# Side-chain replacements in a minibinder against bacterial GDP-mannose pyrophosphatase

The target is bacterial GDP-mannose pyrophosphatase: MSEENPWQVRRCTQVYDNPWLSLEHNDVINPAGKDGIYGVVRFKTKAVAILPIDEQGFTWLVGQYRFAVDQYHWELPMGGAPLGEAPLACAQRELAEETGLIAESWQLLQTLHLSNSVTDEQGFIYLAKGLTQGAAAPEETEQLQVQRIEATTALQWVMDGKITDAMTVAALQGARLRGLI

The starting minibinder is: SLAEFRRSPEFRRAVEILRRIAEKYGYEVPRWKLMARAVVVKAYGGSLEPEGLEAYWKRIYGYR

A model of the two together, with the target as the first chain:
């Protein structure tokens, strides 16, 4: 079977745009040779998540209300890297801003596409070790909660369906498979 | 140590420079984020001079 692109775009129209994403409508000829449409969400940032692990086997989760899914979620520290910011630099910034942590050791564990049939969003998961509490953490009134929790307990929350953020799920399960937790 | 840095005149200066940069670009950024950014720049070997802090700012907000 050929891995060459079987799609043909007849016309691409940007139908929405904001600072974080755009939505395009494509009139296409699909792989079956038929007329069709394809909507794509184009991201202006890369998703970056950090798995901090201290020498006692603890990690940090950030709790916040997620507007897009109308739910309160506990997740790894994460944020968006503008396309000009290196994912590692973003990871270092987001970890410090959300938890106050600075790390001596950084390793890219995993890359992924969040939903490759709908969007081009890419994800980058970093392991952070050699942790020091060196930066200011968010104030309580910023409605961002932080908890230090055993990594194995966080993984159990993934297995129990209490954590459903894709980056967090991939990071904790992947860390287990790699023998990191 | 980063604890010593956070108590230093250098840290206070860096935070103030970042505050002025935020004002210049029309952003309202909480002071605790400005403080965290100053620590990140110091911790990872960046420049705390005004030019370095502005370059850092432009990267995280997508300016060229």
């Amino acid at each position: 079977m050929s891995e060459e692109n079987p799609w043909q775009v007849r016309r691409c129209t940007q139908v929405y745009d904001n600072p974080w994403l755009s939505l395009e409508h494509n009139d296409v000829i699909n792989p079956a040779g038929k007329d069709g449409i394809y909507g794509v969400v184009r991201f202006k940032t890369k998703a970056v998540a950090i798995l901090p692990i201290d020498e006692q086997g603890f990690t940090w989760l950030v709790g916040q209300y997620r507007f897009a899914v109308d739910q309160y979620h506990w997740e790894l520290p994460m944020g968006g890297a503008p396309l000009g910011e290196a994912p590692l630099a973003c990871a270092q910034r987001e970890l410090a801003e959300e938890t106050g942590l600075i790390a001596e050791s950084w390793q890219l564990l995993q890359t992924l596409h969040l939903s490759n049939s709908v969007t081009d969003e890419q994800g980058f998961i970093y392991l952070a070790k050699g942790l020091t509490q060196g930066a200011a953490a968010p104030e309580e009134t910023e409605q961002l909660q932080v908890q230090r929790i055993e990594a194995t307990t966080a993984l159990q929350w993934v297995m129990d369906g209490k954590i459903t953020d894709a980056m967090t799920v991939a990071a904790l399960q992947g860390a287990r498979l790699r023998g990191l937790i | 140590s980063l604890a010593e840095f956070r108590r230093s005149p250098e840290f206070r200066r860096a935070v103030e420079i970042l505050r002025r940069i935020a004002e210049k670009y029309g952003y309202e950024v909480p002071r605790w984020k400005l403080m965290a950014r100053a620590v990140v720049v110091k911790a990872y070997g960046g420049s705390l001079e005004p030019e370095g802090l502005e370059a850092y700012w432009k990267r995280i907000y997508g300016y060229r």

All structures and binding effects described here are computed predictions, not measurements.

## Round 1: Y44E

With Y44E, in the binder's third helix, predicted binding is far weaker than for the starting design. The tyrosine lies against target Q92, I102 and W106 and hydrogen-bonds to the backbone of target A103. The glutamate variant cannot be placed reliably, plausibly because it trades a broad ring for a charge beside nonpolar side chains. The starting design remains the running best.

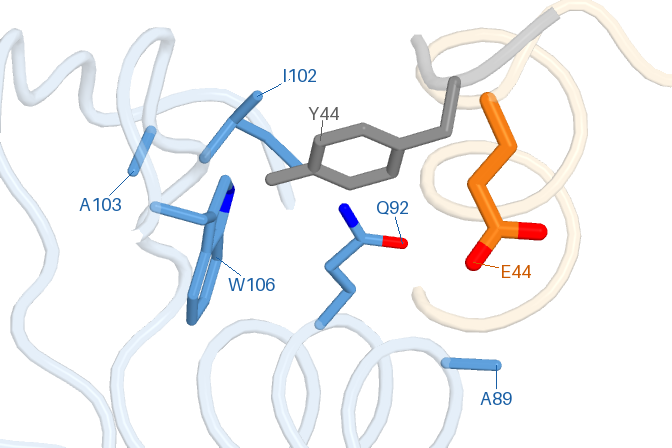
Y44E laid onto the earlier pose, with the old side chain gray, the new one orange, and target A89, Q92, I102, A103 and W106 blue. Throughout, dashed lines are the polar contacts of just the one model drawn; only those that persist from model to model count as bonds in the text.

## Round 2: R37H

R37H, also in the third helix, is predicted to be harmless but brings no gain, so it is not kept. The arginine forms a salt bridge with target E97, whereas histidine rests against target R93 and E97. Binder A36 loses contact with E97, while binder R59 picks up target E85. The salt bridge appears to be replaceable.

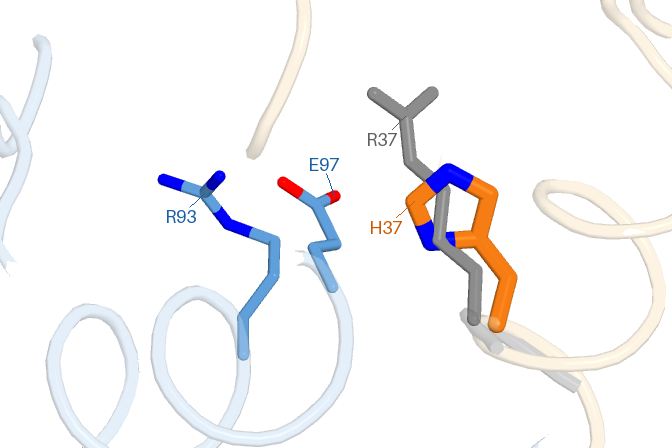
R37H beside target R93 and E97.

## Round 3: M35L+Y56E

Predicted affinity is about the same with M35L+Y56E, and the running best stands. Binder M35 contacts target A136, and Y56, in the binder's fourth helix, grazes target R93. Neither new side chain holds a lasting contact, and binder A36 and R37 lose their interactions with target E97. This suggests that the lost contacts contribute little here.

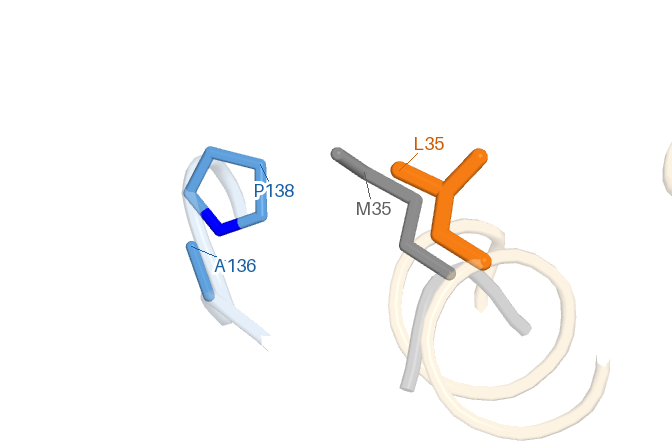
M35L with target A136 and P138.

## Round 4: A43L

A43L is computed to be highly unfavorable and is dropped. The alanine, in the third helix, sits directly against target I102, and with leucine no dependable binding arrangement emerges. Although both side chains are nonpolar, the gap probably has room for a methyl group and little more.

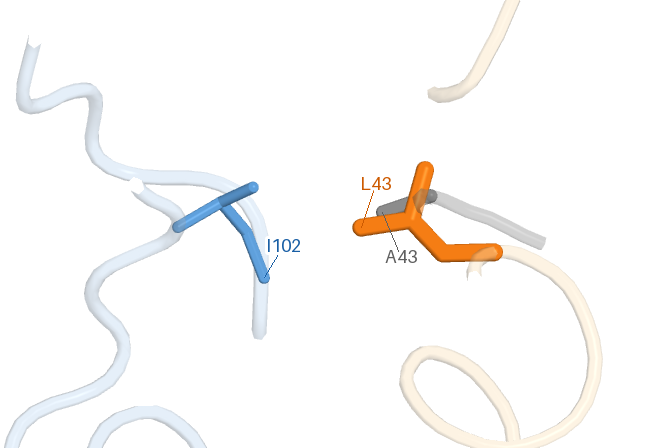
A43L next to target I102.

## Round 5: K33H

The K33H variant is predicted to bind much more weakly, so lysine stays. This third-helix residue only brushes target E97, yet the histidine variant has no reliable placement. Losing a positive charge near the glutamate may matter, but the contacts do not explain so large an effect.

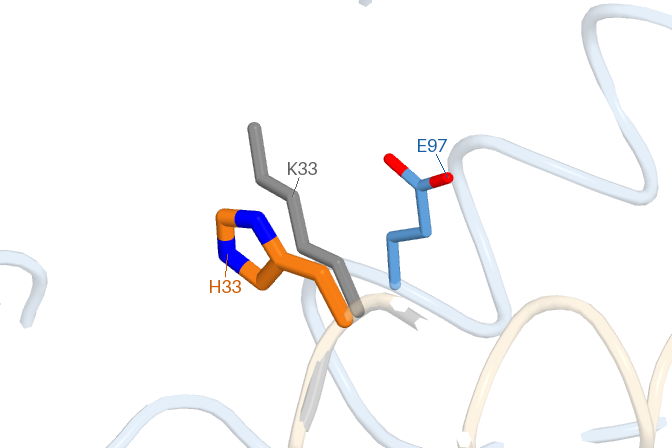
K33H laid onto the earlier pose, near target E97.

## Round 6: A36V

A36V is predicted to be helpful, and the variant becomes the running best. Alanine at this third-helix position touches target E97. Valine keeps that contact and also reaches target A96 and A135. Its extra methyl groups likely fill spare room beside these small nonpolar residues, burying more surface without crowding it.

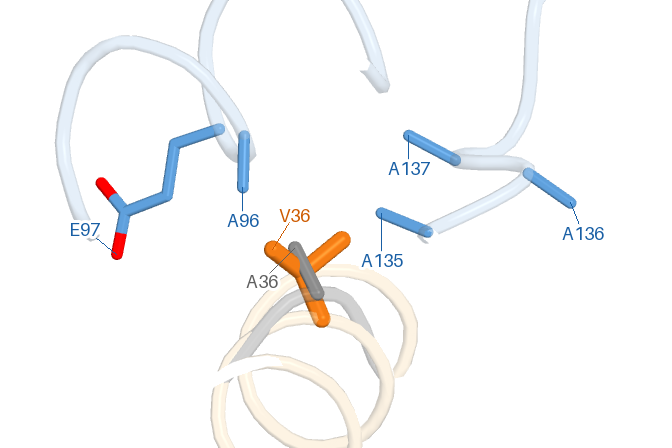
A36V among target A96, E97, A135, A136 and A137.

## Round 7: L2R+Y61R

Adding L2R+Y61R to the A36V design lowers predicted affinity, and neither replacement is kept. In the binder's first helix, L2 rests on target I102 and G134. Arginine retains both and adds a hydrogen bond to target T132. Binder position 61, in the fourth helix, skims target P82 before and after. A charge beside I102 may cost more than the new bond returns, though either replacement could be responsible.

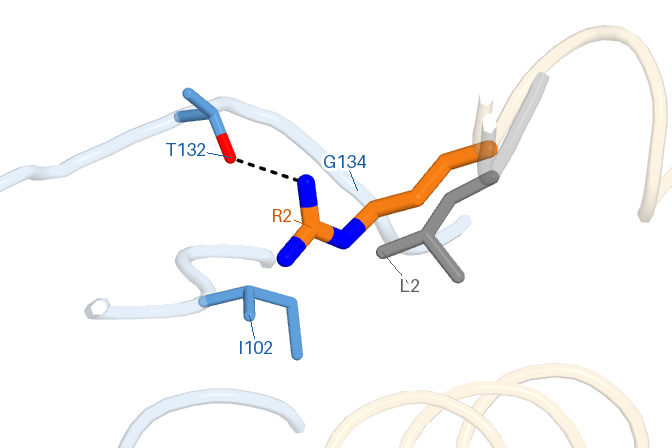
L2R with target I102, T132 and G134.

## Round 8: V39L

Predicted binding is much weaker with V39L, which is discarded. From the third helix, valine contacts both target I102 and A135, but leucine keeps only A135. Binder L2 also comes away from target I102 and G134, and binder I60 from target E85, a contact it has in the running best. The longer side chain may prop the surfaces apart, which would explain losses so far along the chain.

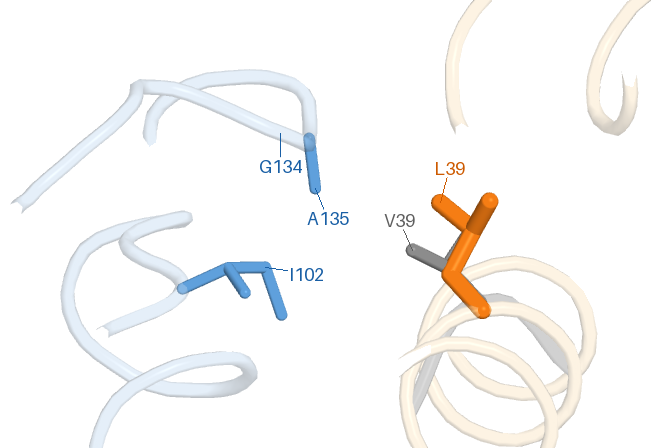
V39L beside target I102, G134 and A135.

## Round 9: Y44F

Y44F is predicted to be very harmful, leaving the running best unchanged. Phenylalanine preserves the ring that meets target Q92, I102 and W106, but lacks the hydroxyl for bonding to the backbone of target A103, and the modelled complex becomes uncertain. Because the hydroxyl is the only chemical difference, that hydrogen bond is probably an important anchor.

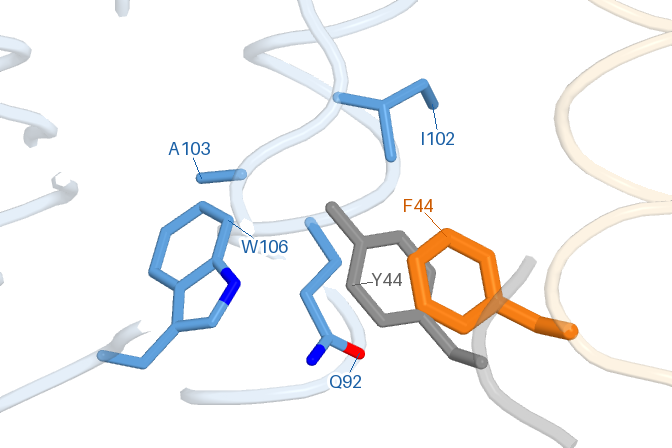
Y44F with target Q92, I102, A103 and W106.

## Round 10: W32N+Y44M

Together, W32N+Y44M give far lower predicted affinity and are set aside. In the running best, W32 of the third helix leans on target E97, while binder Y44 occupies the site around target I102 and W106. The variant settles into no trustworthy position. Methionine offers neither tyrosine's ring nor its hydroxyl, which could be enough to explain the loss, but the asparagine's share is unknown.

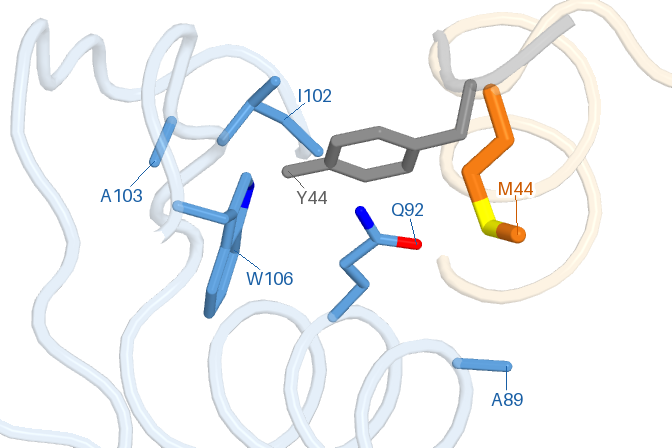
Y44M laid onto the earlier pose, with target A89, Q92, I102, A103 and W106.

## Round 11: W32I+I60D

The pair W32I+I60D is computed to be strongly unfavorable and is not carried forward. Beforehand, binder W32 contacts target E97, and I60, in the binder's fourth helix, lies along target E85 and R93. Afterwards, the placement is too uncertain to assign contacts. Aspartate might seem a good partner for R93, but it removes nonpolar surface and could repel E85. The effects of the two replacements cannot be separated.

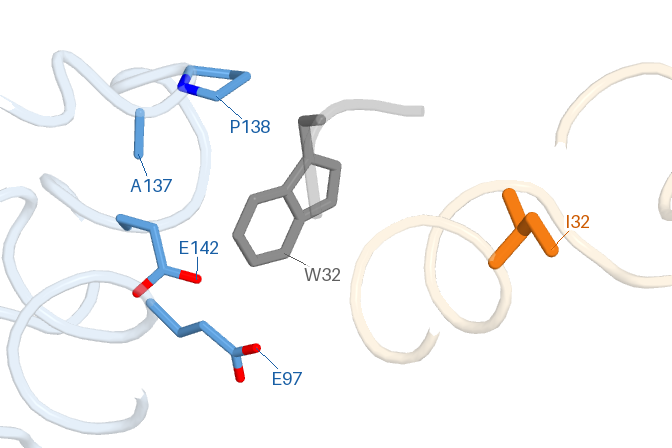
W32I laid onto the earlier pose, near target E97, A137, P138 and E142.

## Round 12: R6M+Y56N

With R6M+Y56N, the binder is predicted to bind far more weakly, so the running best holds. Its first-helix R6 hydrogen-bonds to the backbone of target G134 and touches target A136. Methionine cannot donate that bond and contacts target A135 instead, while N56 gives up the binder tyrosine's faint contact with target R93.

Binder L2, V39 and I60 lose target G134, A135 and E85, respectively, and binder R37 comes close to the like charge of target R93. Losing the backbone bond may loosen the whole interface, although R6M is not tested alone.

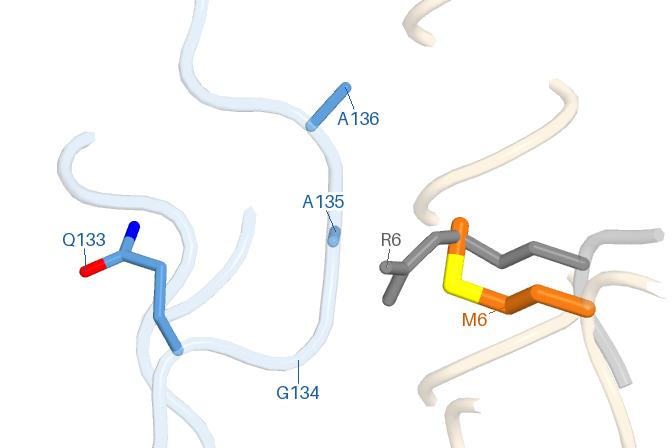
R6M alongside target Q133, G134, A135 and A136.

## Round 13: V36F+Y61R

V36F+Y61R is predicted to be severely harmful and is rejected. Binder V36 fits against target A96, E97 and A135, whereas phenylalanine meets target A96, G100, I102 and G134, and the binder shifts. Binder position 61 loses its light touch on target P82.

In the shifted complex, binder V40 gains target A96 and I102, and binder Y56 settles on target R93. However, binder L2 and V39 both leave I102, and L2 also leaves G134. The large ring plausibly displaces its neighbors, though Y61R may contribute.

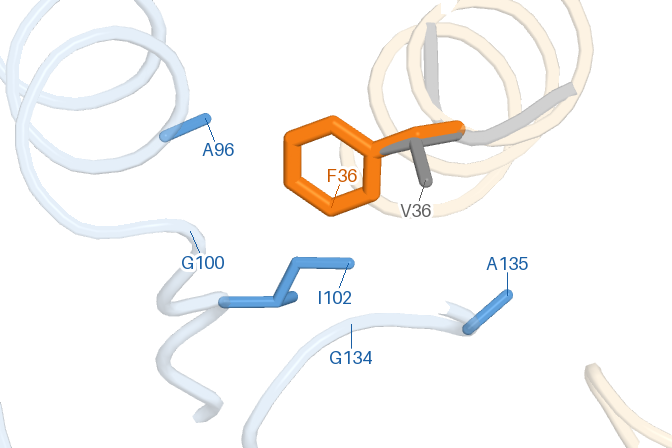
V36F with the old binder laid onto the new pose, showing target A96, G100, I102, G134 and A135.

## Round 14: Y44Q

Predicted affinity is much lower for Y44Q, and tyrosine is retained. Its contacts with target Q92, I102, A103 and W106 give way to a complex with no reliable geometry. Glutamine can form hydrogen bonds, but it is shorter and more flexible, so it probably cannot both cover this surface and reach the A103 backbone.

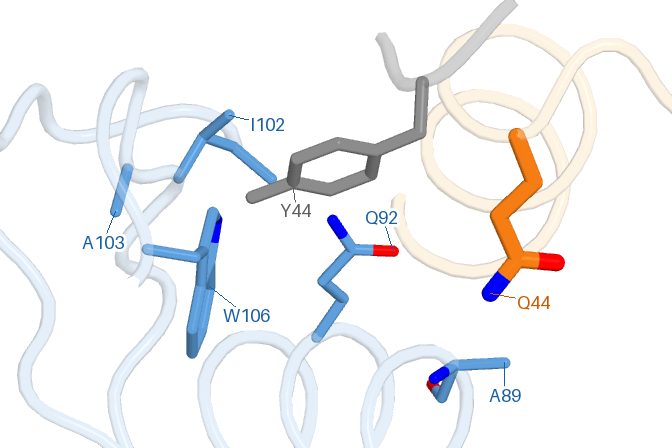
Y44Q among target A89, Q92, I102, A103 and W106.

## Round 15: W32Q+Y44G

For W32Q+Y44G, predicted binding is far weaker, and both replacements are dropped. They remove the binder's tryptophan from target E97 and its tyrosine from the site at target I102 and A103, leaving no convincing placement. Glycine has no side chain to fill that site and tends to destabilize helices. The other results at position 44 make it the likelier cause, so this round says little about glutamine at 32.

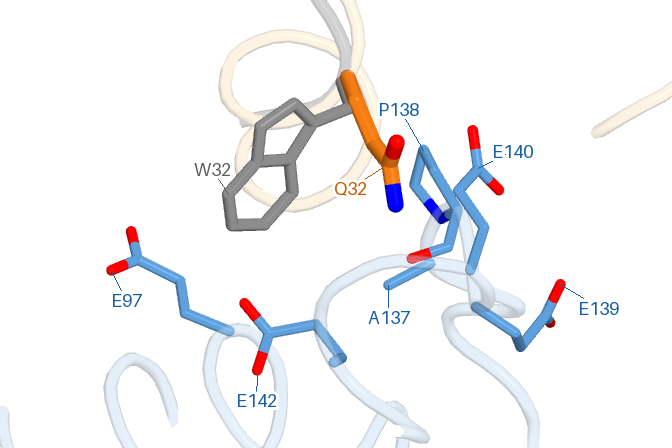
W32Q laid onto the earlier pose, with target E97, A137, P138, E139, E140 and E142.

## Round 16: Y56W

Y56W is computed to be unfavorable, and the A36V design remains the running best. Tryptophan turns the tyrosine's glancing contact with target R93 into a firmer one, but binder V39 loses target I102. Added contact with a flexible, charged side chain may be poor compensation for lost nonpolar packing.

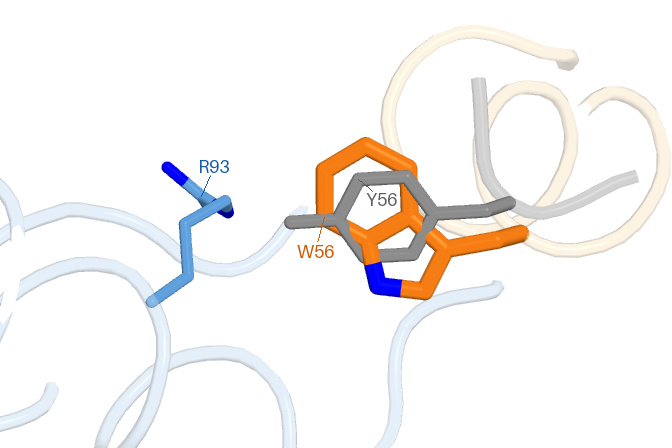
Y56W next to target R93.

## Round 17: Y44W

The Y44W variant is predicted to bind far more weakly and is not adopted. Where tyrosine fits against target Q92, I102 and W106, tryptophan yields no well-defined complex. It is aromatic and can donate a hydrogen bond, but its larger ring and differently placed donor probably cannot reproduce the fit to the backbone of target A103.

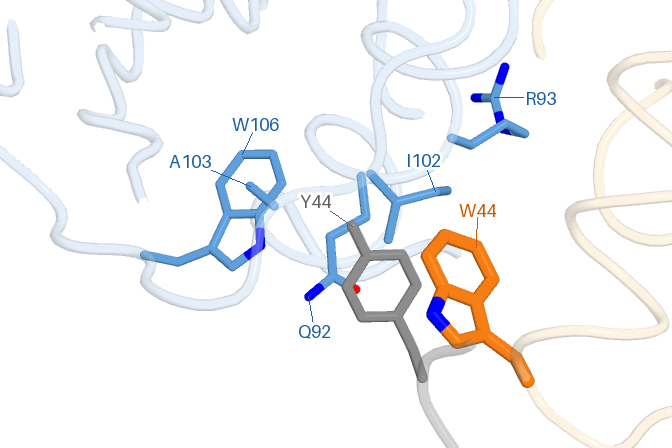
Y44W with target Q92, R93, I102, A103 and W106.

## Round 18: W32R+R37Y

With W32R+R37Y, predicted binding is stronger, and both replacements join the running best. Binder W32 contacts only target E97 in the A36V design. Arginine hydrogen-bonds to the backbones of target E97 and A136, lies along target A136, A137, P138 and E142, and forms a salt bridge with E142.

Meanwhile, binder Y37 gives up the salt bridge to E97 and only grazes target R93 and E97. A long, positive hydrogen-bond donor suits this acidic patch, so R32 is the likelier source of the gain, but neither replacement is tested alone.

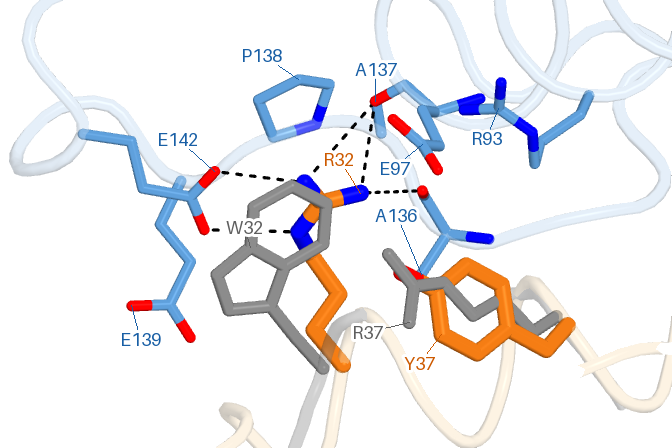
W32R+R37Y with target R93, E97, A136, A137, P138, E139 and E142.

## The final design: W32R+A36V+R37Y

The overall best carries W32R+A36V+R37Y. It is predicted to bind much more tightly than the starting design, and its interface is modelled with confidence.

Its sequence is: SLAEFRRSPEFRRAVEILRRIAEKYGYEVPRRKLMVYAVVVKAYGGSLEPEGLEAYWKRIYGYR

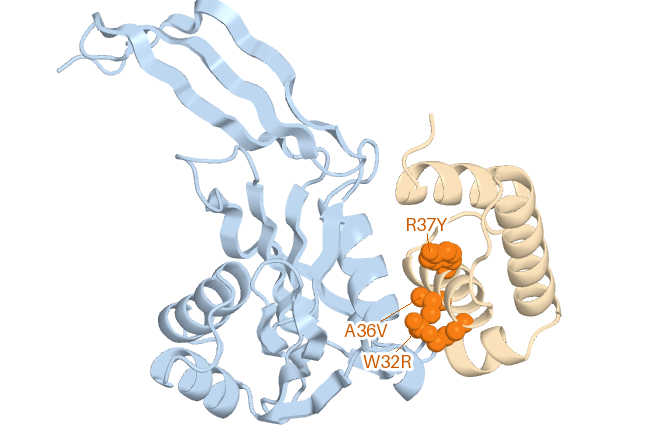
The whole final complex, with the target pale blue, the binder pale orange, and the side chains that differ from the start as orange spheres.

## What this target wants from a binder

The predictions favor an interface carried by the binder's third helix. Position 44 calls for tyrosine, with its ring against target Q92, I102 and W106 and its hydroxyl bonded to the A103 backbone. Even the close relatives phenylalanine and tryptophan are computed to be very poor substitutes.

Nearby, the predictions favor compact nonpolar side chains: binder A43 and V39 against target I102, and binder V36 against target A96 and E97. The step from alanine to valine at 36 is predicted to help. Leucine at 39 or 43 is best avoided, as is probably phenylalanine at 36.

Toward the target stretch from A136 to E142, the favored design places arginine at binder position 32, where it combines backbone hydrogen bonds with a salt bridge. It comes with tyrosine at 37, whose original salt bridge appears dispensable.

Around this core, binder L2 rests on target I102, binder R6 bonds to the backbone of target G134, and binder V40 and I60 lie against target R93. None of these is tested alone, but the predictions favor leaving them in place, keeping binder K33 and avoiding tryptophan at 56. New contacts are not expected to pay off when they cost the close packing around target I102.